# Minibinder design against a RimI-like acetylase

The site on this target, a ribosomal protein S18 acetylase RimI-like enzyme from Actinomycetes, posed a mixed chemical problem. Tryptophans on a helix offered broad, greasy faces, while nearby loops and strands presented acids, arginines and polar backbone. A binder had to cover the former without leaving the latter short of partners. All structures and binding outcomes described here were computed, not measured.

Target sequence: MTLLIRDGAPDDAEALTALLRRSRSVAMPWLASPHDEAATRWWMAHVVLAGQRVRVALDGGRVVGFAAVDGDWLAQLYVDPDHQGAGVGRALLDDAVRARPEGLSLRVFQRNIRARHFYEAAGFTLVDEDDGSRNEEREADCTYTWSPP

Starting 69-residue binder: KFKKKKNRLKYLELYRPEFKSEEEFEKFMKLYDAFAEDYGEEWYEKNGGKFDEEEFVRYVYNLVKNGLR

This is the structural model for those sequences.
Amino acid sequence: MTLLIRDGAPDDAEALTALLRRSRSVAMPWLASPHDEAATRWWMAHVVLAGQRVRVALDGGRVVGFAAVDGDWLAQLYVDPDHQGAGVGRALLDDAVRARPEGLSLRVFQRNIRARHFYEAAGFTLVDEDDGSRNEEREADCTYTWSPP
Amino acid sequence: KFKKKKNRLKYLELYRPEFKSEEEFEKFMKLYDAFAEDYGEEWYEKNGGKFDEEEFVRYVYNLVKNGLR
């Protein structure tokens, strides 16, 4: 696999929306989806791509993952389920950490055990938990942070 | 045609405390207007031809502020 990471562009909106929705349904089948495809695509175009630092991972020209950094936060990190275990997620995470050498925070649902192990192995530390009463999905949440040595 | 929303500011103002600055709240209001322009009629139709403006503002607030994870 030859992995390329580049900046996201407005034309990526459809591919990133499809990847995000498929990745969420595979990784978190228990999670409520309160927003339909059209609303998610609008959000990808007008909020994520327009306002965040988006990096897209490609394998042979095909989008296989992306990350979005918003200020101090890793707001999004998704990998194509068919590319799990191939280092795409770690490459995107390392890219995000390099862009934020002073520190980076993220949230992940408590039930998403695979993602929690992934971040812990990458040196992120659990710093807060909440019961999910404040999120739309009503799922218990975790906050992780990475700080420079 | 989708009717204009006459209580827009009333319901948007309920969310002002959720933003750390005036600039962030104004950005949210601009994004709300853009979403309403693009998808207001679709949302209205998907909700059975009913429009609950408070519910619509909450829907857009959650999408813009919290996103997906």

Each design was made from the best one so far, called the reference, and compared with it. All changes were in the binder.

## 1. L63F/G67N

L63, in the binder's third helix, lay against target H35, A39 and W43, while G67 in the tail only grazed W43. The pair of changes was predicted to reduce affinity. F63 kept the leucine's partners and N67 reached target A75, but binder L31 lost target W42, and binder F35 and Y59 lost target A39. Added bulk may have unseated the helices, though neither change was tested alone.

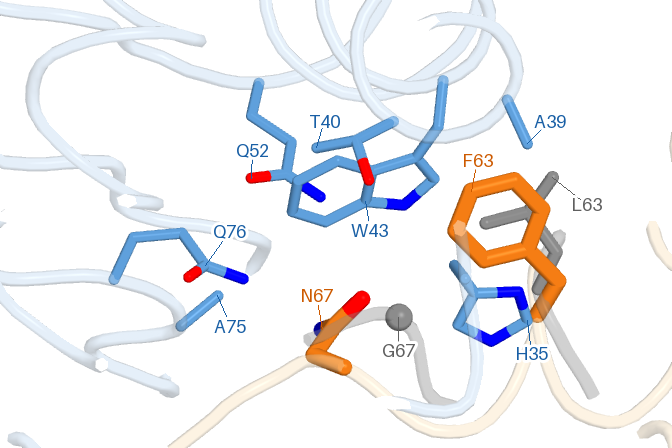
L63F/G67N near target H35, A39, W43 and A75, with old side chains in gray, new ones in orange and target residues in blue. These views use one predicted model apiece and draw its polar contacts as dashes; a bond that most other predictions lack is treated as absent in the text.

## 2. F35Q

F35, in the binder's second helix, covered target A39 and W42. Glutamine there greatly destabilized the modelled complex. No reliable binding arrangement emerged, probably because a flexible, polar amide was a poor substitute for a ring covering a methyl group and an indole.

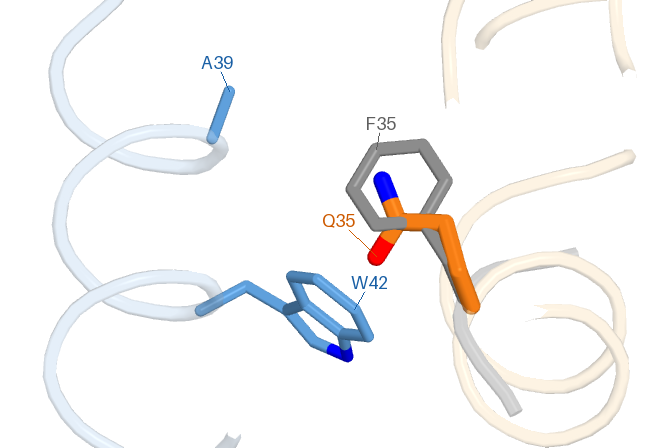
F35Q beside target A39 and W42.

## 3. N62T/L63F/L68Q

In the third helix, N62 touched target E136 and L63 met H35, A39 and W43. L68, in the tail, rested on target R24, T40 and W43 and hydrogen-bonded through its backbone to Q76. Predicted affinity worsened sharply. The binder shifted, and although T62 bonded to the target's E136 backbone and F63 added T40, Q68 only skimmed the region around Y78 and R107. Losing a hydrophobic anchor was a plausible cause, but the changes could not be separated.

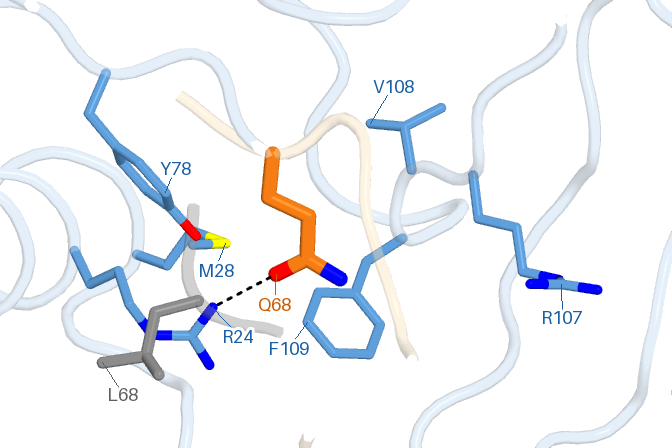
L68Q near target R24, Y78, R107 and F109, with the old binder laid onto the new pose.

## 4. L68F

This change replaced only the tail leucine that contacted target R24, T40, W43 and Q76. The model indicated improved binding. F68 retained those contacts, including the backbone hydrogen bond, and also reached target L20, suggesting that the larger ring filled the hydrophobic space more completely. This design became the reference.

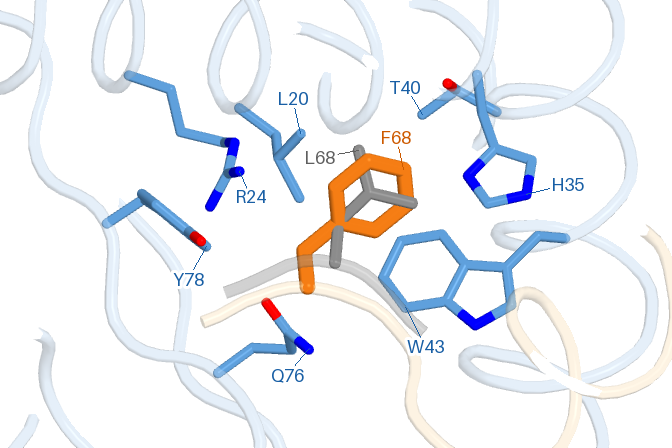
L68F among target L20, R24, T40, W43 and Q76.

## 5. G67S

G67 in the tail barely met target W43. Serine was predicted to lower affinity relative to the reference. It made only glancing contact with target R24, A75 and Q76, while binder Y59 lost target A39. Together with the asparagine in design 1, this suggested that the tail benefited from glycine's small size or backbone freedom.

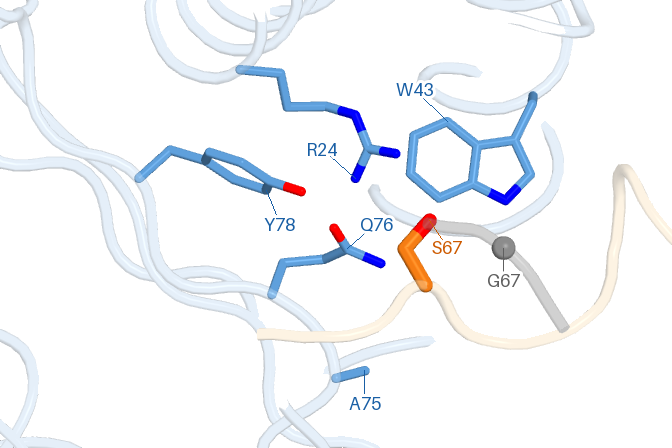
G67S near target R24, W43, A75 and Q76.

## 6. L31Y/F35W/N62Y

In the second helix, L31 touched target W42 and V47, and F35 covered A39 and W42. N62, in the third, met target E136. The changes strongly destabilized the predicted complex. Each new ring kept its predecessor's partners, while binder Y39 lost target A38 and binder Y59 lost target A39. Crowding was possible, but the contacts did little to explain so large a drop.

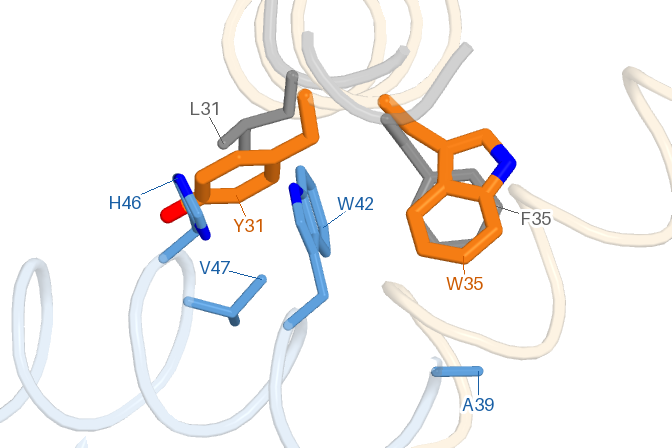
L31Y/F35W against target A39, W42, H46 and V47.

## 7. Y59F/N62Y

Both positions lay in the third helix, Y59 against target H35 and A39, and N62 against E136. Computed affinity fell steeply. Y62 touched target N135 and E136 and hydrogen-bonded to the R134 backbone, but F59 retained only H35. The tyrosine hydroxyl at 59 may have helped seat the helix, although this pair did not isolate it.

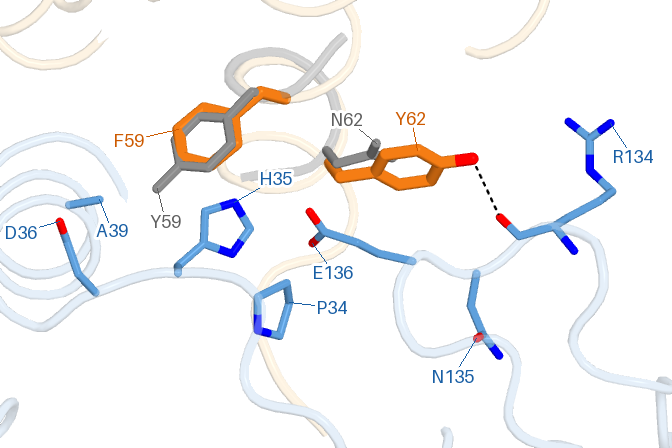
Y59F/N62Y near target H35, A39, R134, N135 and E136.

## 8. A34E/F35I/R69K

In the second helix, A34 grazed target W42 and F35 covered A39 and W42. The terminal R69 formed a salt bridge with target D141, lay against R107 and F109, and bonded through its backbone to R24 and Y78. Modelled binding was severely impaired. The binder had no dependable placement, so no new contacts could be read. Loss of the ring at 35 echoed design 2, but the other changes may have contributed.

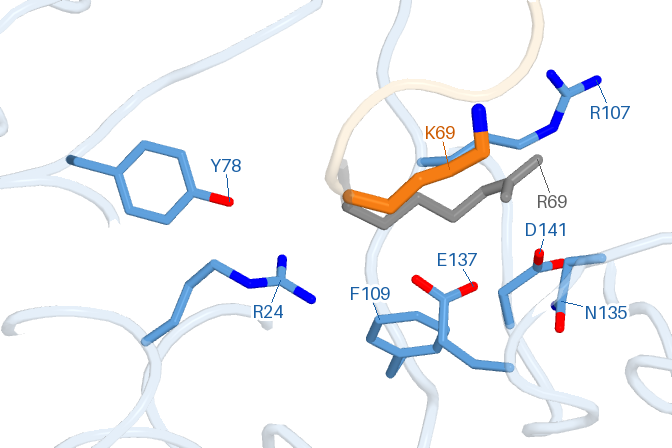
R69K near target R24, Y78, R107, F109 and D141.

## 9. R69H

This change removed the terminal arginine that paired with target D141 while sitting close to the like-charged R107. It was predicted to weaken binding. H69 kept the backbone bonds to target R24 and Y78 and the contact with F109, but offered D141 only a hydrogen bond, and binder Y59 lost target A39. With the tail in this arrangement, the salt bridge was probably worth more than relief from repulsion.

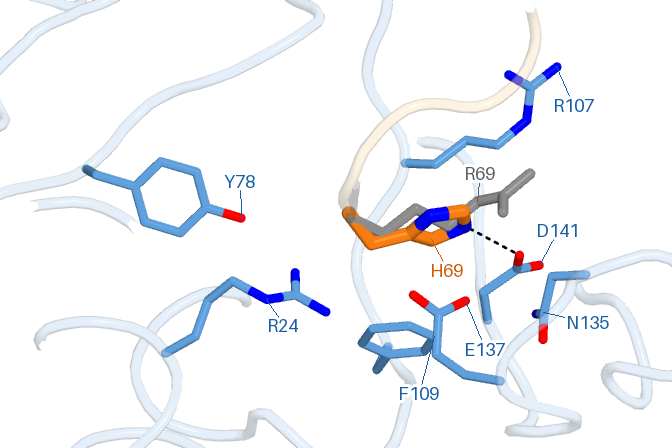
R69H near target R24, Y78, F109 and D141.

## 10. Y59V/F68L/R69Y

Y59 lay on target H35 and A39, F68 sat among L20, R24, T40 and W43, and R69 paired with D141. The modelled complex became much less stable. V59 scarcely reached target H35, L68 lost L20 and T40, and Y69 traded the salt bridge for hydrogen bonds to N135 and D141. Reversing the gain of design 4 probably accounted for part of the loss.

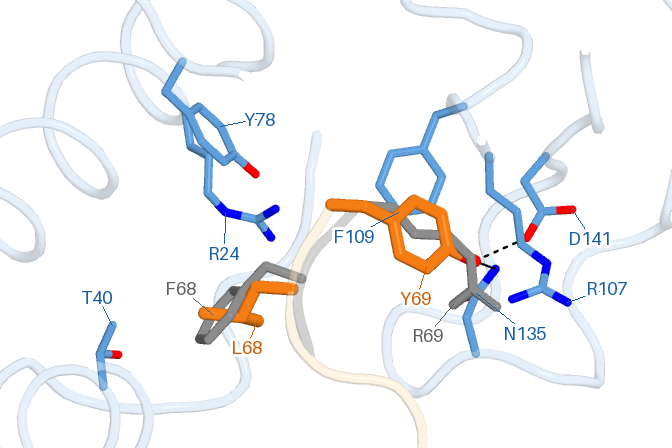
R69Y/F68L near target R24, T40, R107, N135 and D141.

## 11. A34K/E42V/N62Y

In the binder's second helix, A34 brushed target W42 and E42 sat near the like-charged target D36. N62 touched target E136. Predicted affinity improved. K34 lay against target W42 and H46, V42 made no lasting contact, Y62 stayed on E136, and binder Y39 gained target D36. Fuller coverage of the tryptophan and removal of an acid facing an acid were both plausible benefits, though neither was isolated. All three changes passed into the new reference.

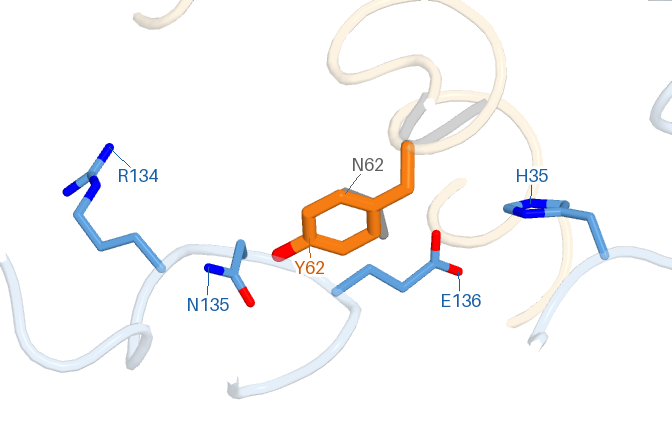
N62Y beside target H35, R134, N135 and E136.

## 12. D38M/L63D

Binder D38, in the second helix, touched and hydrogen-bonded to target W42. L63 lay against target H35, A39 and W43. The model showed a large loss of binding. It gave no trustworthy arrangement, perhaps because methionine gave up the hydrogen bond while aspartate put a charge on a largely nonpolar patch.

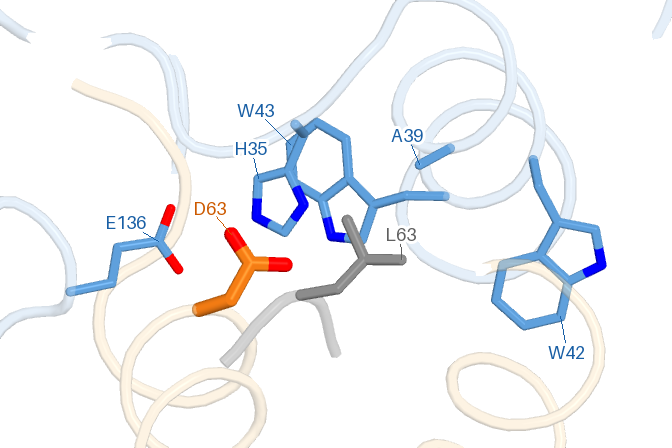
L63D near target H35, A39, W42 and W43.

## 13. N66R/R69H

In the tail, N66 had no consistent target contact, while R69 still paired with target D141 and lay against R107 and F109. The changes were predicted to enhance affinity, and both entered the reference.

The tail rearranged. R66 lay on target W43 and hydrogen-bonded to T40 and, through its backbone, Q76, despite the nearby positive R24. F68 left target L20 and T40 for the surface around R107 and F109. H69 settled against target L74, A75, Q76 and V108, with hydrogen bonds to Y119 and the backbones of L74, A75, R107 and F109. Since R69H alone had fared worse on an earlier reference, its value probably depended on this new arrangement.

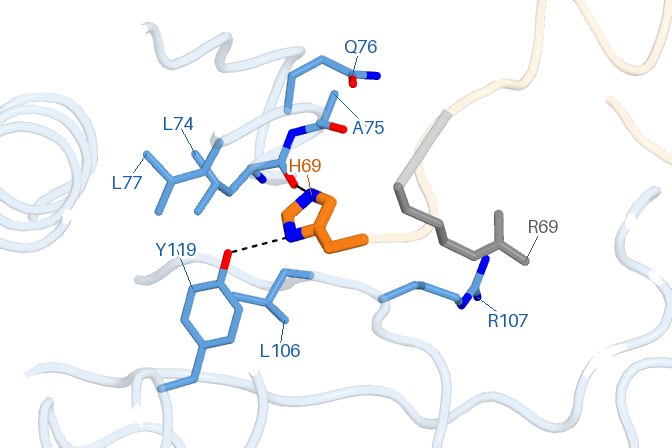
R69H among target L74, A75, Q76, R107 and Y119.

## 14. Y62M/R66Y/F68M

Y62 touched target N135 and E136, R66 engaged T40, W43 and Q76, and F68 lay against R107, F109, N135 and D141. These changes greatly destabilized the computed complex. M62 kept only target E136, M68 made just marginal contacts, and binder H69 lost target L74. Y66 still met target W43 and bonded to R24, but the tail as a whole appeared less well seated.

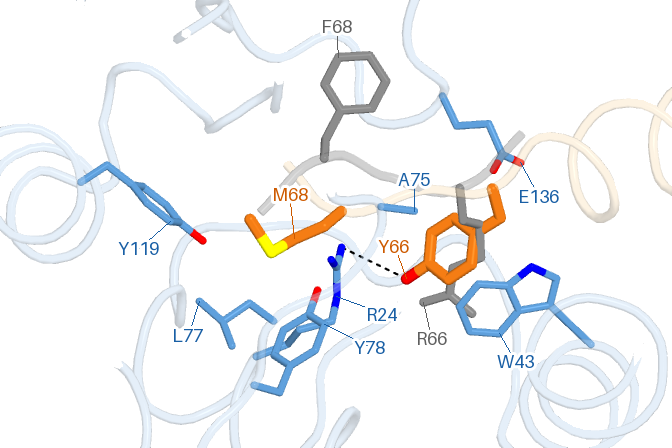
R66Y/F68M near target R24, W43, A75 and Y78.

## 15. L63F/V64M

In the third helix, L63 contacted target H35, A39 and W43, while V64 only skimmed W43 and V47. Expected affinity worsened considerably. F63 kept the same partners and M64 reached target W42, but binder L31 lost target W42 and binder F35 lost target A39. The same losses in design 1 suggested that a ring at 63 displaced the second helix.

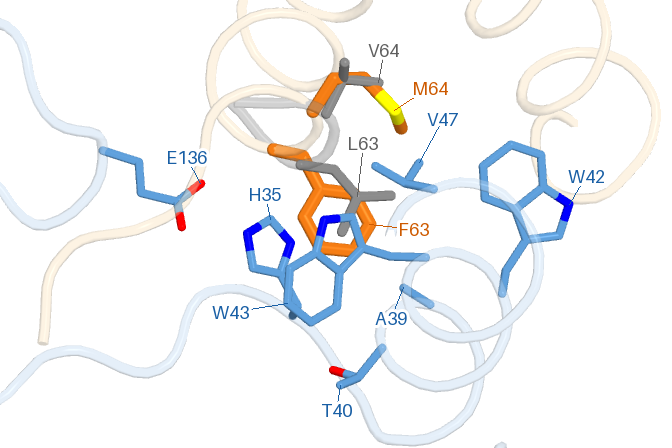
L63F/V64M near target H35, A39, W42, W43 and V47.

## 16. Y62W/L63Y

Y62 rested on target N135 and E136, and L63 on H35, A39 and W43. Modelled binding was heavily impaired. W62 added target R134 and Y63 hydrogen-bonded to A39 and T40, yet binder L31 and F35 again lost target W42 and A39, respectively. The local gains apparently did not repay the disturbance to the neighboring helix.

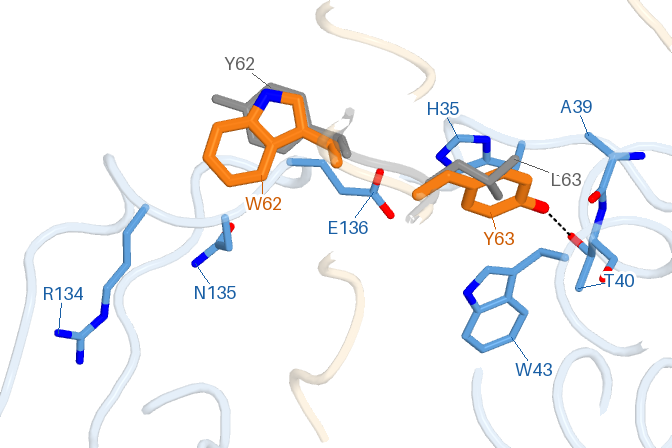
L63Y/Y62W near target H35, A39, T40, R134 and E136.

## 17. Y59V/L63H

Y59 and L63 shared target H35 and A39, with L63 also reaching W43. The pair was predicted to reduce affinity greatly. H63 hydrogen-bonded to target H35 and the A39 backbone, but V59 hardly reached H35. Binder L31 and F35 lost the same contacts as before, and binder Y39 lost its hydrogen bond to target D36. A poorly fitting ring at 63 and a shorter side chain at 59 may both have contributed.

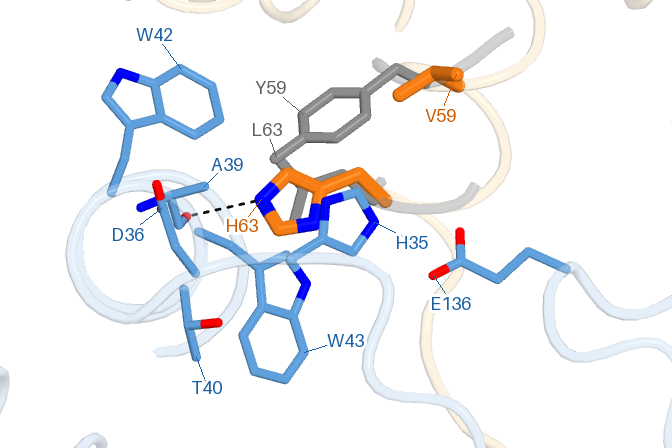
L63H/Y59V near target H35, D36, A39 and W43.

## 18. R66Y

R66 in the tail lay on target W43 and hydrogen-bonded to T40 and Q76. Tyrosine alone destabilized the predicted complex. Y66 held no persistent contact here, although it had found some in design 14. Arginine's long, flexible chain and polar tip probably suited this spot better than a rigid ring, even with target R24 nearby.

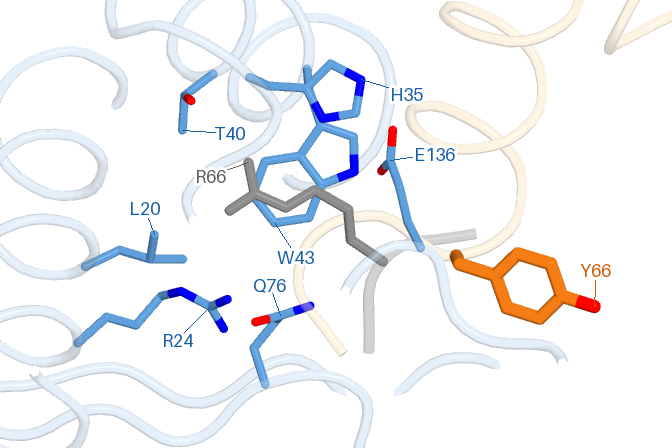
R66Y near target R24, T40, W43 and Q76.

## 19. L31Y

L31, in the second helix, touched target W42 and V47. With tyrosine, predicted affinity was roughly maintained, and the reference was kept. Y31 had the same partners, and binder V64 gained target V47. This tolerance suggested that L31Y was not the main problem in design 6, though the reference had since changed.

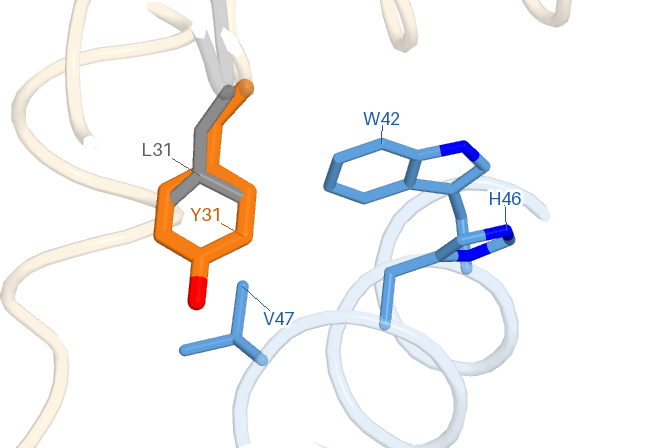
L31Y against target W42, H46 and V47.

## The resulting binder

Design 13 was the best overall, carrying A34K/E42V/N62Y/N66R/L68F/R69H. It was predicted to bind far better than the starting design, and its interface was modelled with confidence.

Final sequence: KFKKKKNRLKYLELYRPEFKSEEEFEKFMKLYDKFAEDYGEVWYEKNGGKFDEEEFVRYVYYLVKRGFH

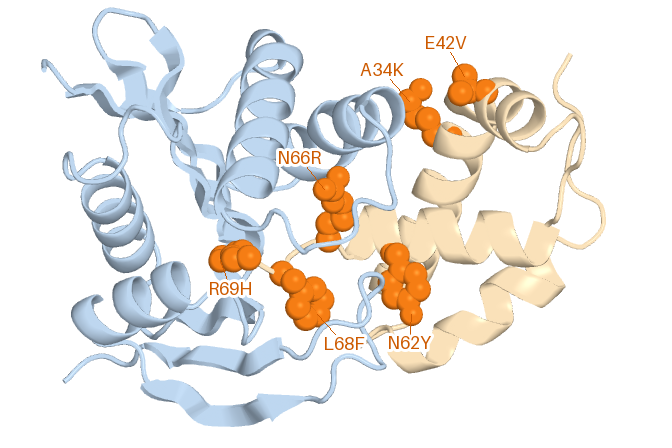
The whole final complex, with the target in pale blue, the binder in pale orange and side chains that differ from the start as orange spheres.

## What the predictions favored

On the target's tryptophan-bearing helix, the predictions favored close hydrophobic coverage: binder F35 on target A39 and W42, L63 on H35, A39 and W43, and Y59 on H35 and A39. Around target W42, binder position 31 accepted leucine or tyrosine, D38 supplied a hydrogen bond, and K34 added cover. Target D36 was met by binder Y39 and K46, with neutral valine replacing the acid at binder position 42. Binder Y62 lay against target N135 and E136, although its own contribution was never isolated.

In the tail, the predictions favored arginine at 66 for target T40 and W43, glycine at 67, and phenylalanine at 68, which ended beside target R107 and F109. Position 69 depended on context: arginine did better while it paired with target D141, whereas histidine served in the rearranged tail with R66, bonding to target backbone and Y119.

The predictions argued against giving up F35, adding a side chain at 67, or putting tyrosine at 66. Replacing Y59 or placing a ring or an acid at 63 also fared poorly, though always alongside other changes. New hydrogen bonds offered little when the second helix lost its contacts with target A39 and W42.